# Reading a Nanobody Interface on an Acyl Carrier Protein, One Variant at a Time

Ser35 is the residue to find first. In acyl carrier proteins, the serine of this Asp-Ser-Leu motif carries the phosphopantetheine arm that holds the growing chain. Here it sits at the start of a target helix, with Leu36, Val38, Leu39, Met40 and Phe43 forming an oily surface beyond it. Charged residues border that surface: Asp34, Glu14, Glu29, Glu55 and Arg57.

The target is the acyl carrier protein of a Betaproteobacteria bacterium, and the binder is a nanobody. Residues are counted straight along each chain shown, not by an antibody numbering scheme.

Target sequence: MDTLTTVQQLIAAEAELKPEDLAPGRPLEELGVDSLSVLMVAFKIEDTFGVKMPEDRVPLRTLQDIADLVDRLVAEQSANRSSTK

Starting binder sequence: QVQLQESGGGTVQPGGSLKLSCSAAPEVIRGVDVMGWFRQAPGQEREFVAGISWDSGRTYYADSVKGRFTISRDNAMNAVYLQMNSVKAEDTAVYYCAAFEVRLTDIWWRRLSYWGQGTQVTVSS

The two are predicted to dock like this:
């Protein structure tokens, strides 16, 4: 399952929206989700993909931007992830 | 200079109760959107326990603690609490208070996080 589809499903579940209402180009600010929901989606993305989201400012406007960021993080961080804690 | 300070940890019997507290410095509260609790058991990754929206009071719980733990806030005291009821051995961990500034504009997003030092909770008979 591709990154965008997975992110759409995570956001839909958290925001109580239908996945078909989450077009890739739709601005994230229009989704009407509060800061708690945004944070929980970020945590779920981290758990699902095994990445850490950056804490610096990141240009993210749309769902597609999130998927692109996640793909970059997976590529960059896979060697740094530990499974033996 | 402490930004978040946890208290209330200790030893509790299975099935018992314990209340954790976290006080936040004014600079943390000024920008805070969400406060929450995480925990880390030895050899495990840190996991989310509960969160609360600072302004609205809306709460969110990890499935493993729903119905047993309650997060609450006191805006006047700049504090957040975790009431732990019906505790189990699996709740044994260091509990961390956390605060988040979560900004999402029409052109960028930012998440800043602040973490306490942690307080040990041990569930033992």
């Amino acid at each position: 399952m591709d990154t965008l589809t997975t992110v759409q499903q995570l956001i839909a579940a958290e925001a109580e929206l239908k996945p078909e209402d989450l077009a890739p180009g739709r601005p994230l600010e229009e989704l009407g989700v509060d800061s708690l929901s945004v944070l929980m989606v970020a945590f779920k993305i981290e758990d699902t993909f095994g990445v850490k989201m950056p804490e610096d400012r990141v240009p993210l406007r749309t769902l597609q931007d999130i998927a692109d960021l996640v793909d970059r993080l997976v590529a960059e961080q896979s060697a740094n992830r530990s499974s033996t804690k | 200079q402490v930004q978040l300070q946890e208290s209330g940890g200790g030893t509790v019997q299975p099935g018992g109760s314990l209340k954790l507290s976290c006080s936040a410095a004014p600079e943390v509260i000024r920008g805070v959107d969400v406060m929450g609790w995480f925990r880390q058991a030895p050899g495990q990754e840190r996991e989310f326990v509960a969160g609360i929206s600072w302004d609205s009071g809306r709460t969110y719980y990890a499935d493993s603690v729903k119905g047993r733990f309650t997060i609450s806030r006191d805006n006047a005291m700049n504090a957040v609490y975790l009431q732990m009821n019906s505790v189990k051995a699996e709740d044994t961990a260091v509990y961390y208070c956390a605060a988040f500034e979560v900004r999402l504009t029409d052109i960028w997003w930012r998440r800043l996080s602040y973490w306490g030092q942690g307080t040990q909770v041990t569930v033992s008979s």

The structures are computed, and each effect is inferred by comparing the interface scores a structure prediction model gives; nothing here is measured. Each variant is compared with the template, meaning the best design so far.

## 1. Asp33Leu/Val34Phe/Gly51Val/Arg111Tyr

Q: How would you describe the impact of Asp33Leu/Val34Phe/Gly51Val/Arg111Tyr on binding?

A: Negative, most likely. In the template, binder Asp33 (CDR1) rests against target Ser35, and Leu33 loses that contact. Phe34 keeps Val34's neighbors, Ser35, Leu36 and Leu39, while residue 51 (CDR2) merely grazes Leu36 either way. In CDR3, Arg111 touches Leu39 and forms a salt bridge with Glu46; Tyr111 meets Ala42 and Met53 instead. One inference is that oily Leu33 suits polar Ser35 less well than Asp33 does, but four replacements share the result. The template stays as it is.

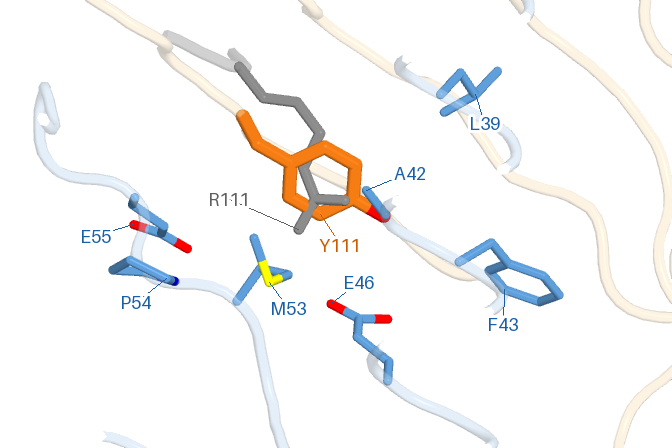
Arg111Tyr near target residues Leu39, Ala42, Glu46 and Met53, with the old side chain in gray, the new one in orange and the target's residues in blue. These views use one predicted model apiece and draw its polar contacts as dashes; the text goes by what most predictions agree on, which may be fewer bonds.

## 2. Trp109Gln/Arg111Phe

Q: Evaluate the effect of Trp109Gln/Arg111Phe on the affinity of the binder for the target.

A: Predicted affinity decreases. Trp109 (CDR3) lies among target Val38, Ala42, Met53, Val58 and Leu60, and its backbone pairs with that of Val58. Gln109 leaves all of these and hydrogen-bonds to Arg57. Phe111 keeps Arg111's contact with Leu39 but not the salt bridge with Glu46. Probably a polar Gln is a poor stand-in for a large aromatic ring in such oily surroundings, though the second replacement may contribute. The template is unchanged.

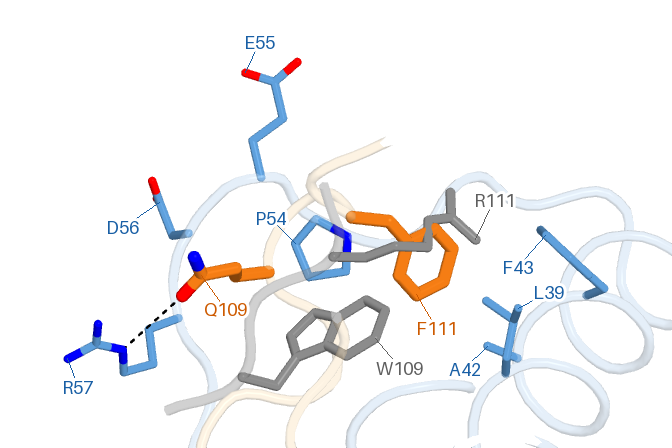
Trp109Gln/Arg111Phe near target residues Leu39, Ala42, Pro54 and Arg57.

## 3. Trp109Leu/Ser113His

Q: Does Trp109Leu/Ser113His strengthen or weaken the complex with the target?

A: It weakens it, according to the model. Leu109 gives up Trp109's whole set of neighbors and only skims target Pro54. At the end of CDR3, Ser113 hydrogen-bonds to Glu55, while His113 finds no lasting partner. The binder also shifts on the target: Asp106 gains a salt bridge with Arg57, but Tyr60 loses Glu14. Leu is oily yet smaller than Trp and has no ring, so oiliness alone may not be enough at 109. The shift and the paired replacement keep that tentative. The template stays.

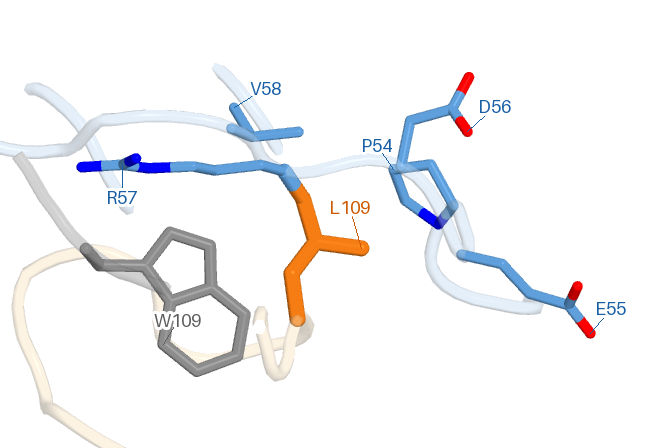
Trp109Leu near target residues Pro54, Arg57 and Val58.

## 4. Ile107Gly/Trp108Tyr

Q: Is Ile107Gly/Trp108Tyr a neutral change as far as binding goes?

A: No, it's beneficial, by prediction. Ile107 (CDR3) only brushes target Pro59 and Leu60, whereas Gly107 pairs backbone to backbone with Leu60. Next door, Trp108 sits against Arg57 alone, while Tyr108 reaches Arg57, Val58 and Pro59. Glycine has no side chain, which may leave more room for the loop here. The two replacements arrive together, so neither can claim the gain. Both are carried into the template.

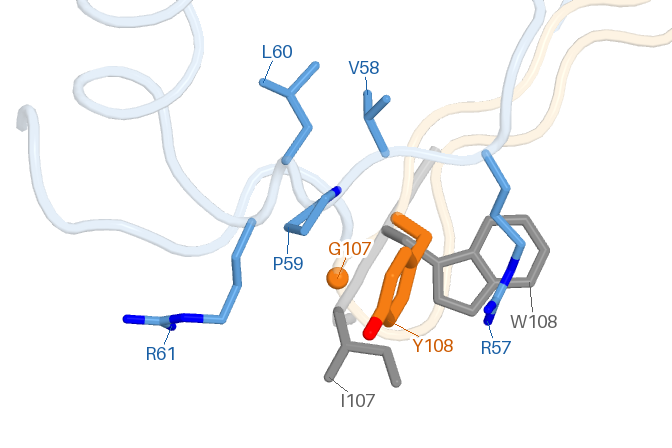
Ile107Gly/Trp108Tyr near target residues Arg57, Val58, Pro59 and Leu60.

## 5. Tyr60Arg/Leu104Thr/Asp106Glu/Ser113Arg

Q: How would you describe the impact of Tyr60Arg/Leu104Thr/Asp106Glu/Ser113Arg on binding?

A: Strongly negative, most likely. Yet the new charges find partners: Arg60 (CDR2) forms a salt bridge with target Glu14, Glu106 with Arg57, and Arg113 with Glu55. Elsewhere contacts go missing. Leu104 touches Leu28 and Leu60, but Thr104 touches Val38 instead, and Trp109 loses its packing against Val58. A plausible inference is that the smaller, more polar Thr104 serves this oily patch poorly. With four replacements at once, the blame can't be divided. The template stays.

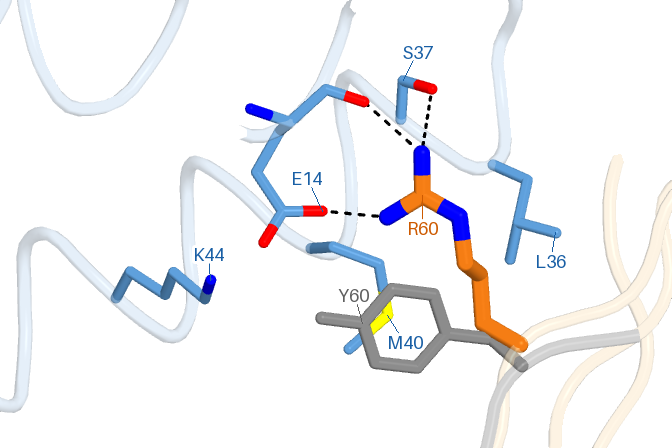
Tyr60Arg near target residues Glu14, Leu36, Ser37 and Met40.

## 6. Phe100Tyr/Trp109Phe

Q: Evaluate the effect of Phe100Tyr/Trp109Phe on the affinity of the binder for the target.

A: Predicted affinity increases. Tyr100 (CDR3) keeps Phe100's two neighbors, target Leu39 and Phe43. Phe109 holds on to Met53, Leu60 and the backbone pairing with Val58, and it gains Val38. It gives up Trp109's contacts with Ala42 and Pro54, along with its packing against Val58. Position 109 thus has fewer neighbors than before, so the contacts alone don't explain the gain. Perhaps a smaller ring simply fits better. Both replacements join the template.

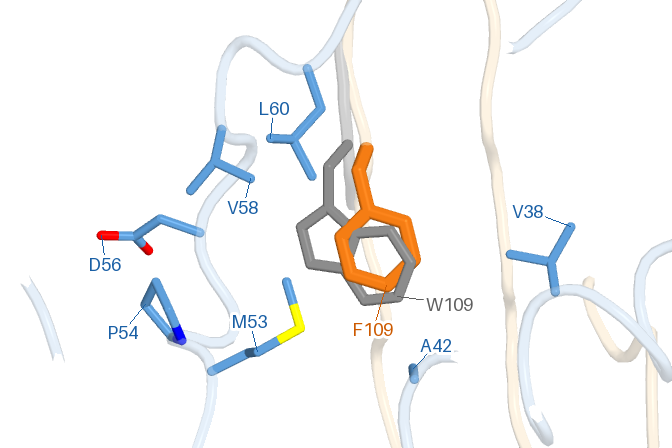
Trp109Phe near target residues Val38, Ala42, Met53, Val58 and Leu60.

## 7. Val32Ile/Ser53Asn

Q: Does Val32Ile/Ser53Asn strengthen or weaken the complex with the target?

A: It does neither, as far as the model can tell. Residue 32 (CDR1) has no lasting target contact as Val or as Ile. In CDR2, Ser53 grazes Leu36, and Asn53 grazes Asp34 and Ser35 as well. Tyr60 picks up a contact with Glu14. The likely reading is that these light touches add little. The template is kept without either replacement.

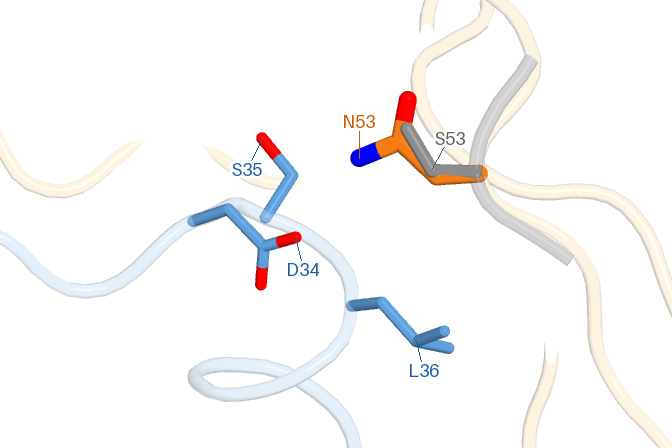
Ser53Asn near target residues Asp34, Ser35 and Leu36.

## 8. Asp55Ser/Arg110Thr

Q: Is Asp55Ser/Arg110Thr a neutral change as far as binding goes?

A: Yes, neutral, by prediction. Residue 55 (CDR2) is free of the target before and after. Arg110 (CDR3) lies against target Arg57, and Thr110 only brushes Arg57 and Asp56. Two positively charged arginines make unpromising partners, which may be why losing that contact costs so little. Neither replacement is carried forward at this point.

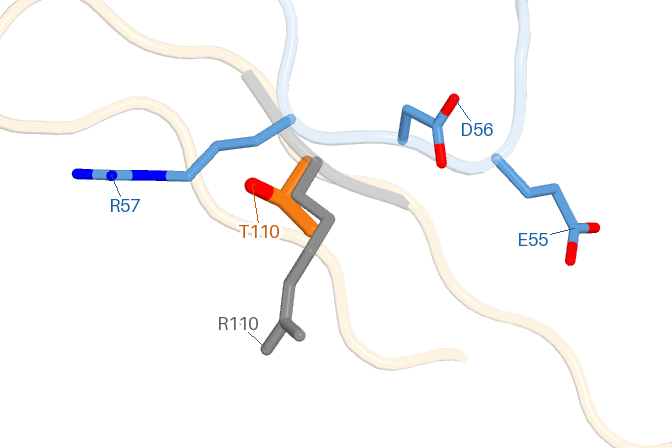
Arg110Thr near target residues Asp56 and Arg57.

## 9. Ser53Tyr/Tyr100Arg/Tyr108Ile/Arg110Asn

Q: How would you describe the impact of Ser53Tyr/Tyr100Arg/Tyr108Ile/Arg110Asn on binding?

A: Strongly negative, most likely. The model can no longer place the binder with confidence, so there are no new contacts to read. What is at stake is clear from the template: Tyr100 lies against target Leu39 and Phe43, and Tyr108 against Arg57, Val58 and Pro59. A charged Arg100 probably suits the oily Leu39 and Phe43 badly, though any of the four replacements could matter. The template stays.

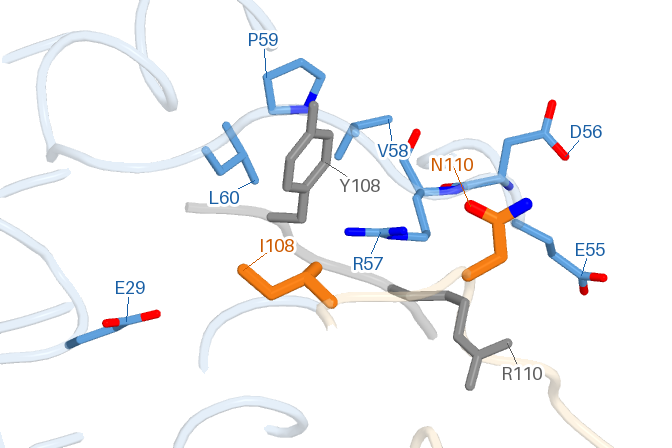
Tyr108Ile/Arg110Asn near target residues Asp56, Arg57, Val58 and Pro59.

## 10. Val102Ile/Phe109His

Q: Evaluate the effect of Val102Ile/Phe109His on the affinity of the binder for the target.

A: Predicted affinity decreases. Ile102 (CDR3) keeps Val102's contacts with target Val38 and Leu39 and adds Ser35. His109 keeps Leu60 and the backbone pairing with Val58 but loses Val38 and Met53. His is more polar than Phe, so it is probably less at home among these oily residues. That points toward 109 without clearing 102. The template is unchanged.

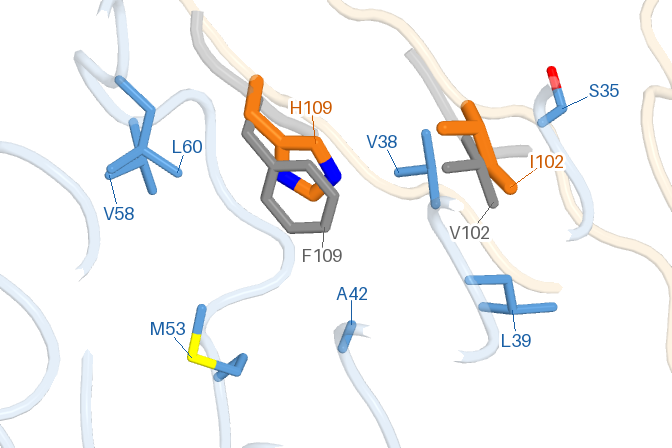
Val102Ile/Phe109His near target residues Ser35, Val38, Met53, Val58 and Leu60.

## 11. Tyr100Lys/Ser113Asn

Q: Does Tyr100Lys/Ser113Asn strengthen or weaken the complex with the target?

A: It weakens it greatly, according to the model, which again finds no trustworthy placement for the binder. In the template, Tyr100 covers target Leu39 and Phe43, and Ser113 hydrogen-bonds to Glu55. Lys100 puts a positive charge where the neighbors are oily, a likely source of trouble, although Ser113Asn may share in it. The template stays.

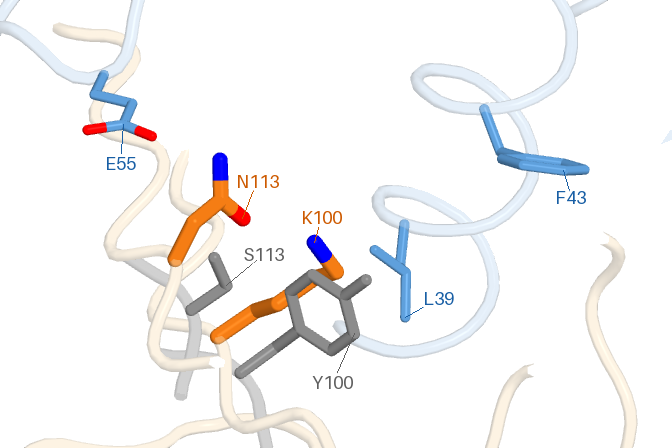
Tyr100Lys/Ser113Asn near target residues Leu39, Phe43 and Glu55.

## 12. Arg103Ser/Arg110Thr/Arg111Leu/Leu112Arg

Q: Is Arg103Ser/Arg110Thr/Arg111Leu/Leu112Arg a neutral change as far as binding goes?

A: No, it's beneficial, by prediction. All four sit in CDR3. Residue 103 has no lasting target contact either way, and residue 112 grazes Glu55 either way. Thr110 only brushes Asp56 and Arg57. The main change is at 111: Arg111 gives up Leu39 and its salt bridge with Glu46, while Leu111 lies against Glu55 and pairs backbone to backbone with Asp56. That new pairing may make up for the lost salt bridge, but the gain belongs to the set. All four replacements enter the template.

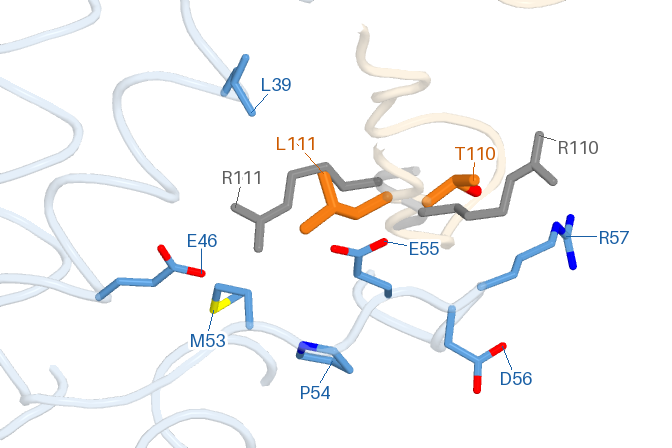
Arg110Thr/Arg111Leu near target residues Leu39, Glu46, Glu55, Asp56 and Arg57.

## 13. Val28Ile/Thr105Gly/Gly107Leu/Phe109Trp

Q: How would you describe the impact of Val28Ile/Thr105Gly/Gly107Leu/Phe109Trp on binding?

A: Strongly negative, most likely. Trp109 regains target Ala42 and a hydrogen bond to the backbone of Pro54, so position 109 looks richer. Meanwhile Leu107 touches Arg61 and keeps its pairing with Leu60, but the backbone hydrogen bonds from residues 106 and 107 to Glu29 vanish. Residue 28 touches nothing, and residue 105 grazes Glu29 as before. The bulk of Leu107 may crowd the loop, though this variant can't isolate it. The template stays.

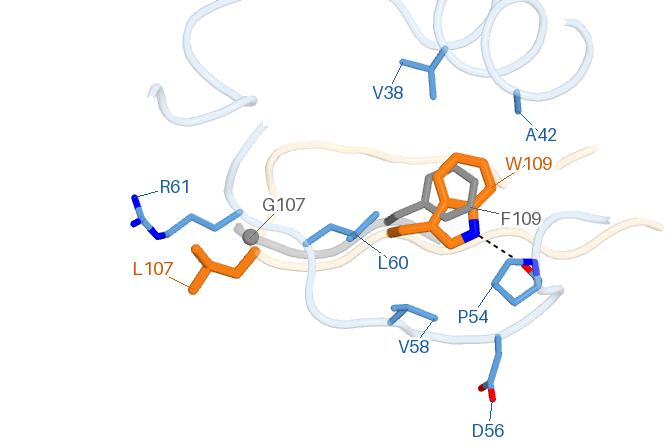
Gly107Leu/Phe109Trp near target residues Val38, Ala42, Pro54, Leu60 and Arg61.

## 14. Tyr60Ser/Gly107Leu

Q: Evaluate the effect of Tyr60Ser/Gly107Leu on the affinity of the binder for the target.

A: Predicted affinity decreases sharply. Ser60 still touches target Leu36 and Met40, but it is much smaller than Tyr60 and has no ring, so it probably covers them less well. Leu107 reaches Arg61 and loses both of Gly107's backbone hydrogen bonds, to Glu29 and Leu60. Nearby, Tyr108 loses Val58 and Phe109 loses Met53. The two replacements can't be separated. The template is unchanged.

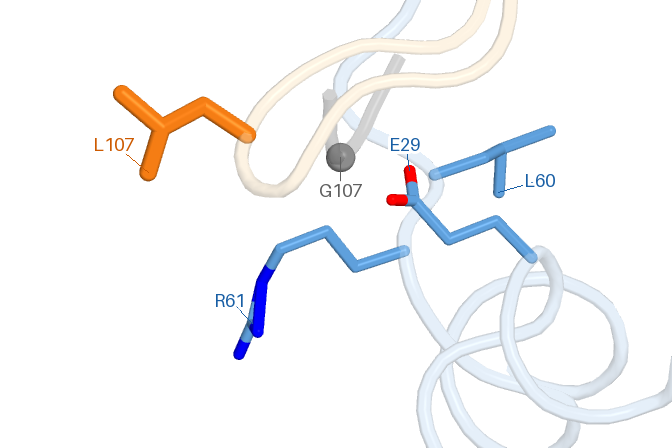
Gly107Leu near target residues Glu29, Leu60 and Arg61.

## 15. Gly107Ile/Tyr108Trp

Q: Does Gly107Ile/Tyr108Trp strengthen or weaken the complex with the target?

A: It weakens it greatly, according to the model. Trp108 touches the same target residues as Tyr108: Arg57, Val58 and Pro59. Ile107 keeps the pairing with Leu60 but loses the backbone hydrogen bond to Glu29. Farther along CDR3, Val102 lets go of Ser35 and Leu111 of Glu55. A bulky side chain at 107 is again a plausible culprit, but Trp108 isn't ruled out. The template stays.

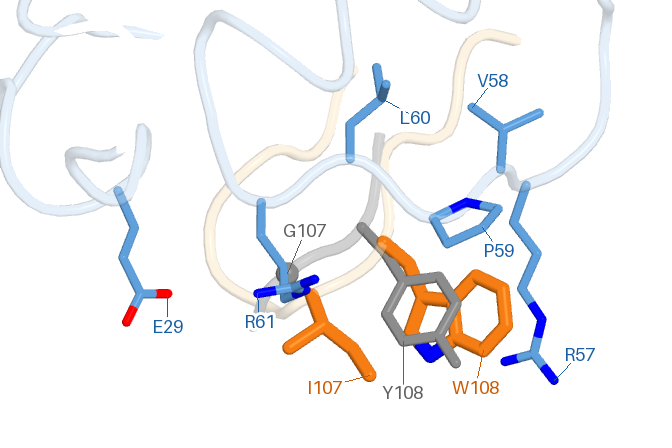
Gly107Ile/Tyr108Trp near target residues Glu29, Arg57, Pro59 and Leu60.

## 16. Arg58His/Val102Gln/Phe109Tyr/Leu111Phe

Q: Is Arg58His/Val102Gln/Phe109Tyr/Leu111Phe a neutral change as far as binding goes?

A: No, it's highly detrimental, by prediction. The binder's placement is no longer reliable, so only the template's contacts can guide us. There, Arg58 (CDR2) forms a salt bridge with target Asp34 and hydrogen-bonds to Ser37, Val102 touches Ser35, Val38 and Leu39, and Phe109 and Leu111 hold the far side. Polar Gln102 is probably a poor match for Val38 and Leu39, but it is one suspect among four. The template stays.

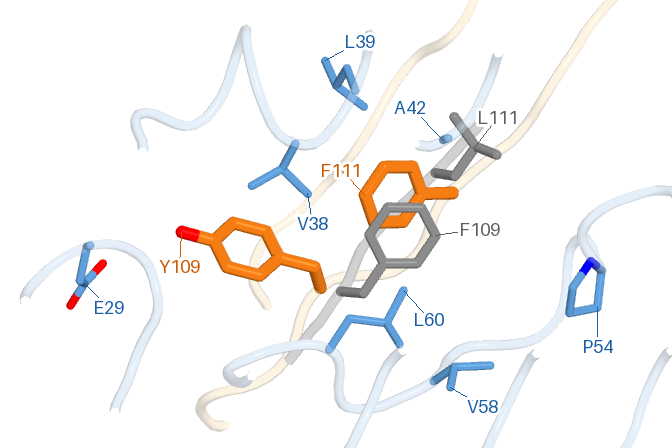
Phe109Tyr/Leu111Phe near target residues Val38, Ala42, Pro54, Val58 and Leu60.

## 17. Arg58Leu/Tyr100Leu

Q: How would you describe the impact of Arg58Leu/Tyr100Leu on binding?

A: Strongly negative, most likely. Leu58 only grazes target Asp34; being uncharged, it can't replace Arg58's salt bridge, which probably matters here. The contacts with Leu36 and Ser37 go too. Leu100 keeps Leu39 but loses Phe43. The backbone hydrogen bonds from Val102 to Ser35 and from Gly107 to Glu29 also disappear. How much each replacement costs remains open. The template is unchanged.

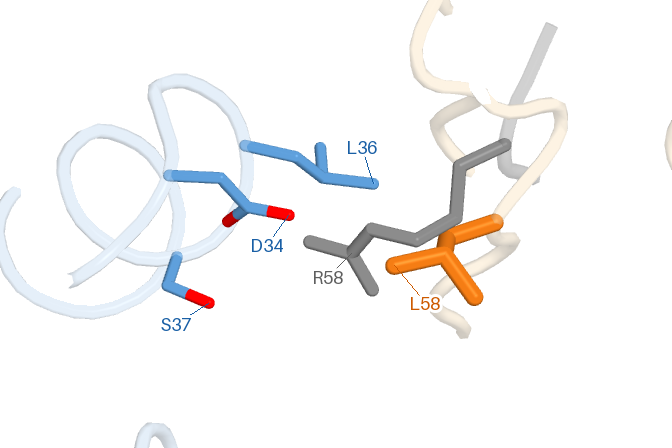
Arg58Leu near target residues Asp34, Leu36 and Ser37.

## 18. Asp33Asn/Tyr60Trp/Leu104Ile/Gly107Glu

Q: Evaluate the effect of Asp33Asn/Tyr60Trp/Leu104Ile/Gly107Glu on the affinity of the binder for the target.

A: Predicted affinity decreases sharply. Asn33 only skims target Ser35, Trp60 keeps Leu36 and Met40, and Ile104 holds Leu28 and Val38 but drops Leu60. Glu107 keeps its pairing with Leu60 and loses the backbone hydrogen bond to Glu29. Setting a negative Glu107 near Glu29 is probably unfavorable, though three other replacements come with it. The template stands.

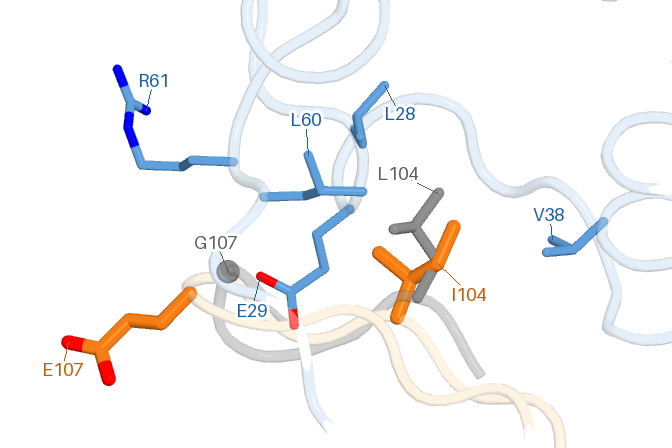
Leu104Ile/Gly107Glu near target residues Leu28, Glu29, Val38 and Leu60.

## The final design

The best design is the template set by variant 12. It differs from the start by Phe100Tyr, Arg103Ser, Ile107Gly, Trp108Tyr, Trp109Phe, Arg110Thr, Arg111Leu and Leu112Arg, and it is predicted to bind far better than the start.

Final binder sequence: QVQLQESGGGTVQPGGSLKLSCSAAPEVIRGVDVMGWFRQAPGQEREFVAGISWDSGRTYYADSVKGRFTISRDNAMNAVYLQMNSVKAEDTAVYYCAAYEVSLTDGYFTLRSYWGQGTQVTVSS

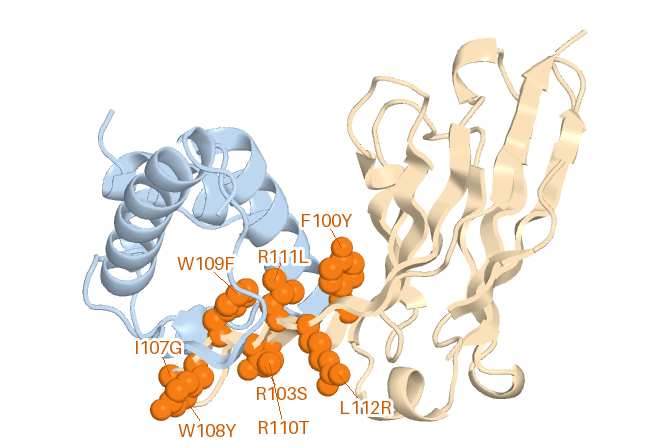
The whole final complex, with the target in pale blue, the binder in pale orange and the side chains that differ from the start as orange spheres.

## What this target wants from a binder

The predictions favor aromatic side chains where CDR3 meets the oily surface. At 100, Tyr over target Leu39 and Phe43 is in the best design, and variants with Arg, Lys or Leu there all fare far worse. At 109, Phe among Val38, Met53, Val58 and Leu60 is preferred; every variant with Gln, Leu, His, Tyr or a return to Trp loses ground. At 108, Tyr against Arg57, Val58 and Pro59 is the choice to keep.

Position 107 seems to want glycine. Leu, Ile and Glu each appear only in variants that fare far worse, and each time the backbone hydrogen bond to Glu29 is lost. Val102 and Leu104 are best left as modest oily residues facing Val38 and its neighbors.

In CDR2, keep a positive charge at 58 for Asp34, and Tyr at 60 over Leu36 and Met40. Keep Asp33 near Ser35 and Ser113 near Glu55, since no replacement tried at either helps. Position 111 accepts Leu, while variants with Tyr or Phe there do worse. Position 110 looks tolerant of Thr.

Avoid charge facing Leu39 and Phe43, bulk at 107, and trust in new salt bridges alone: variant 5 gains three and still falls far behind. Nearly all these lessons come from replacements made together, so they are leads to test one at a time.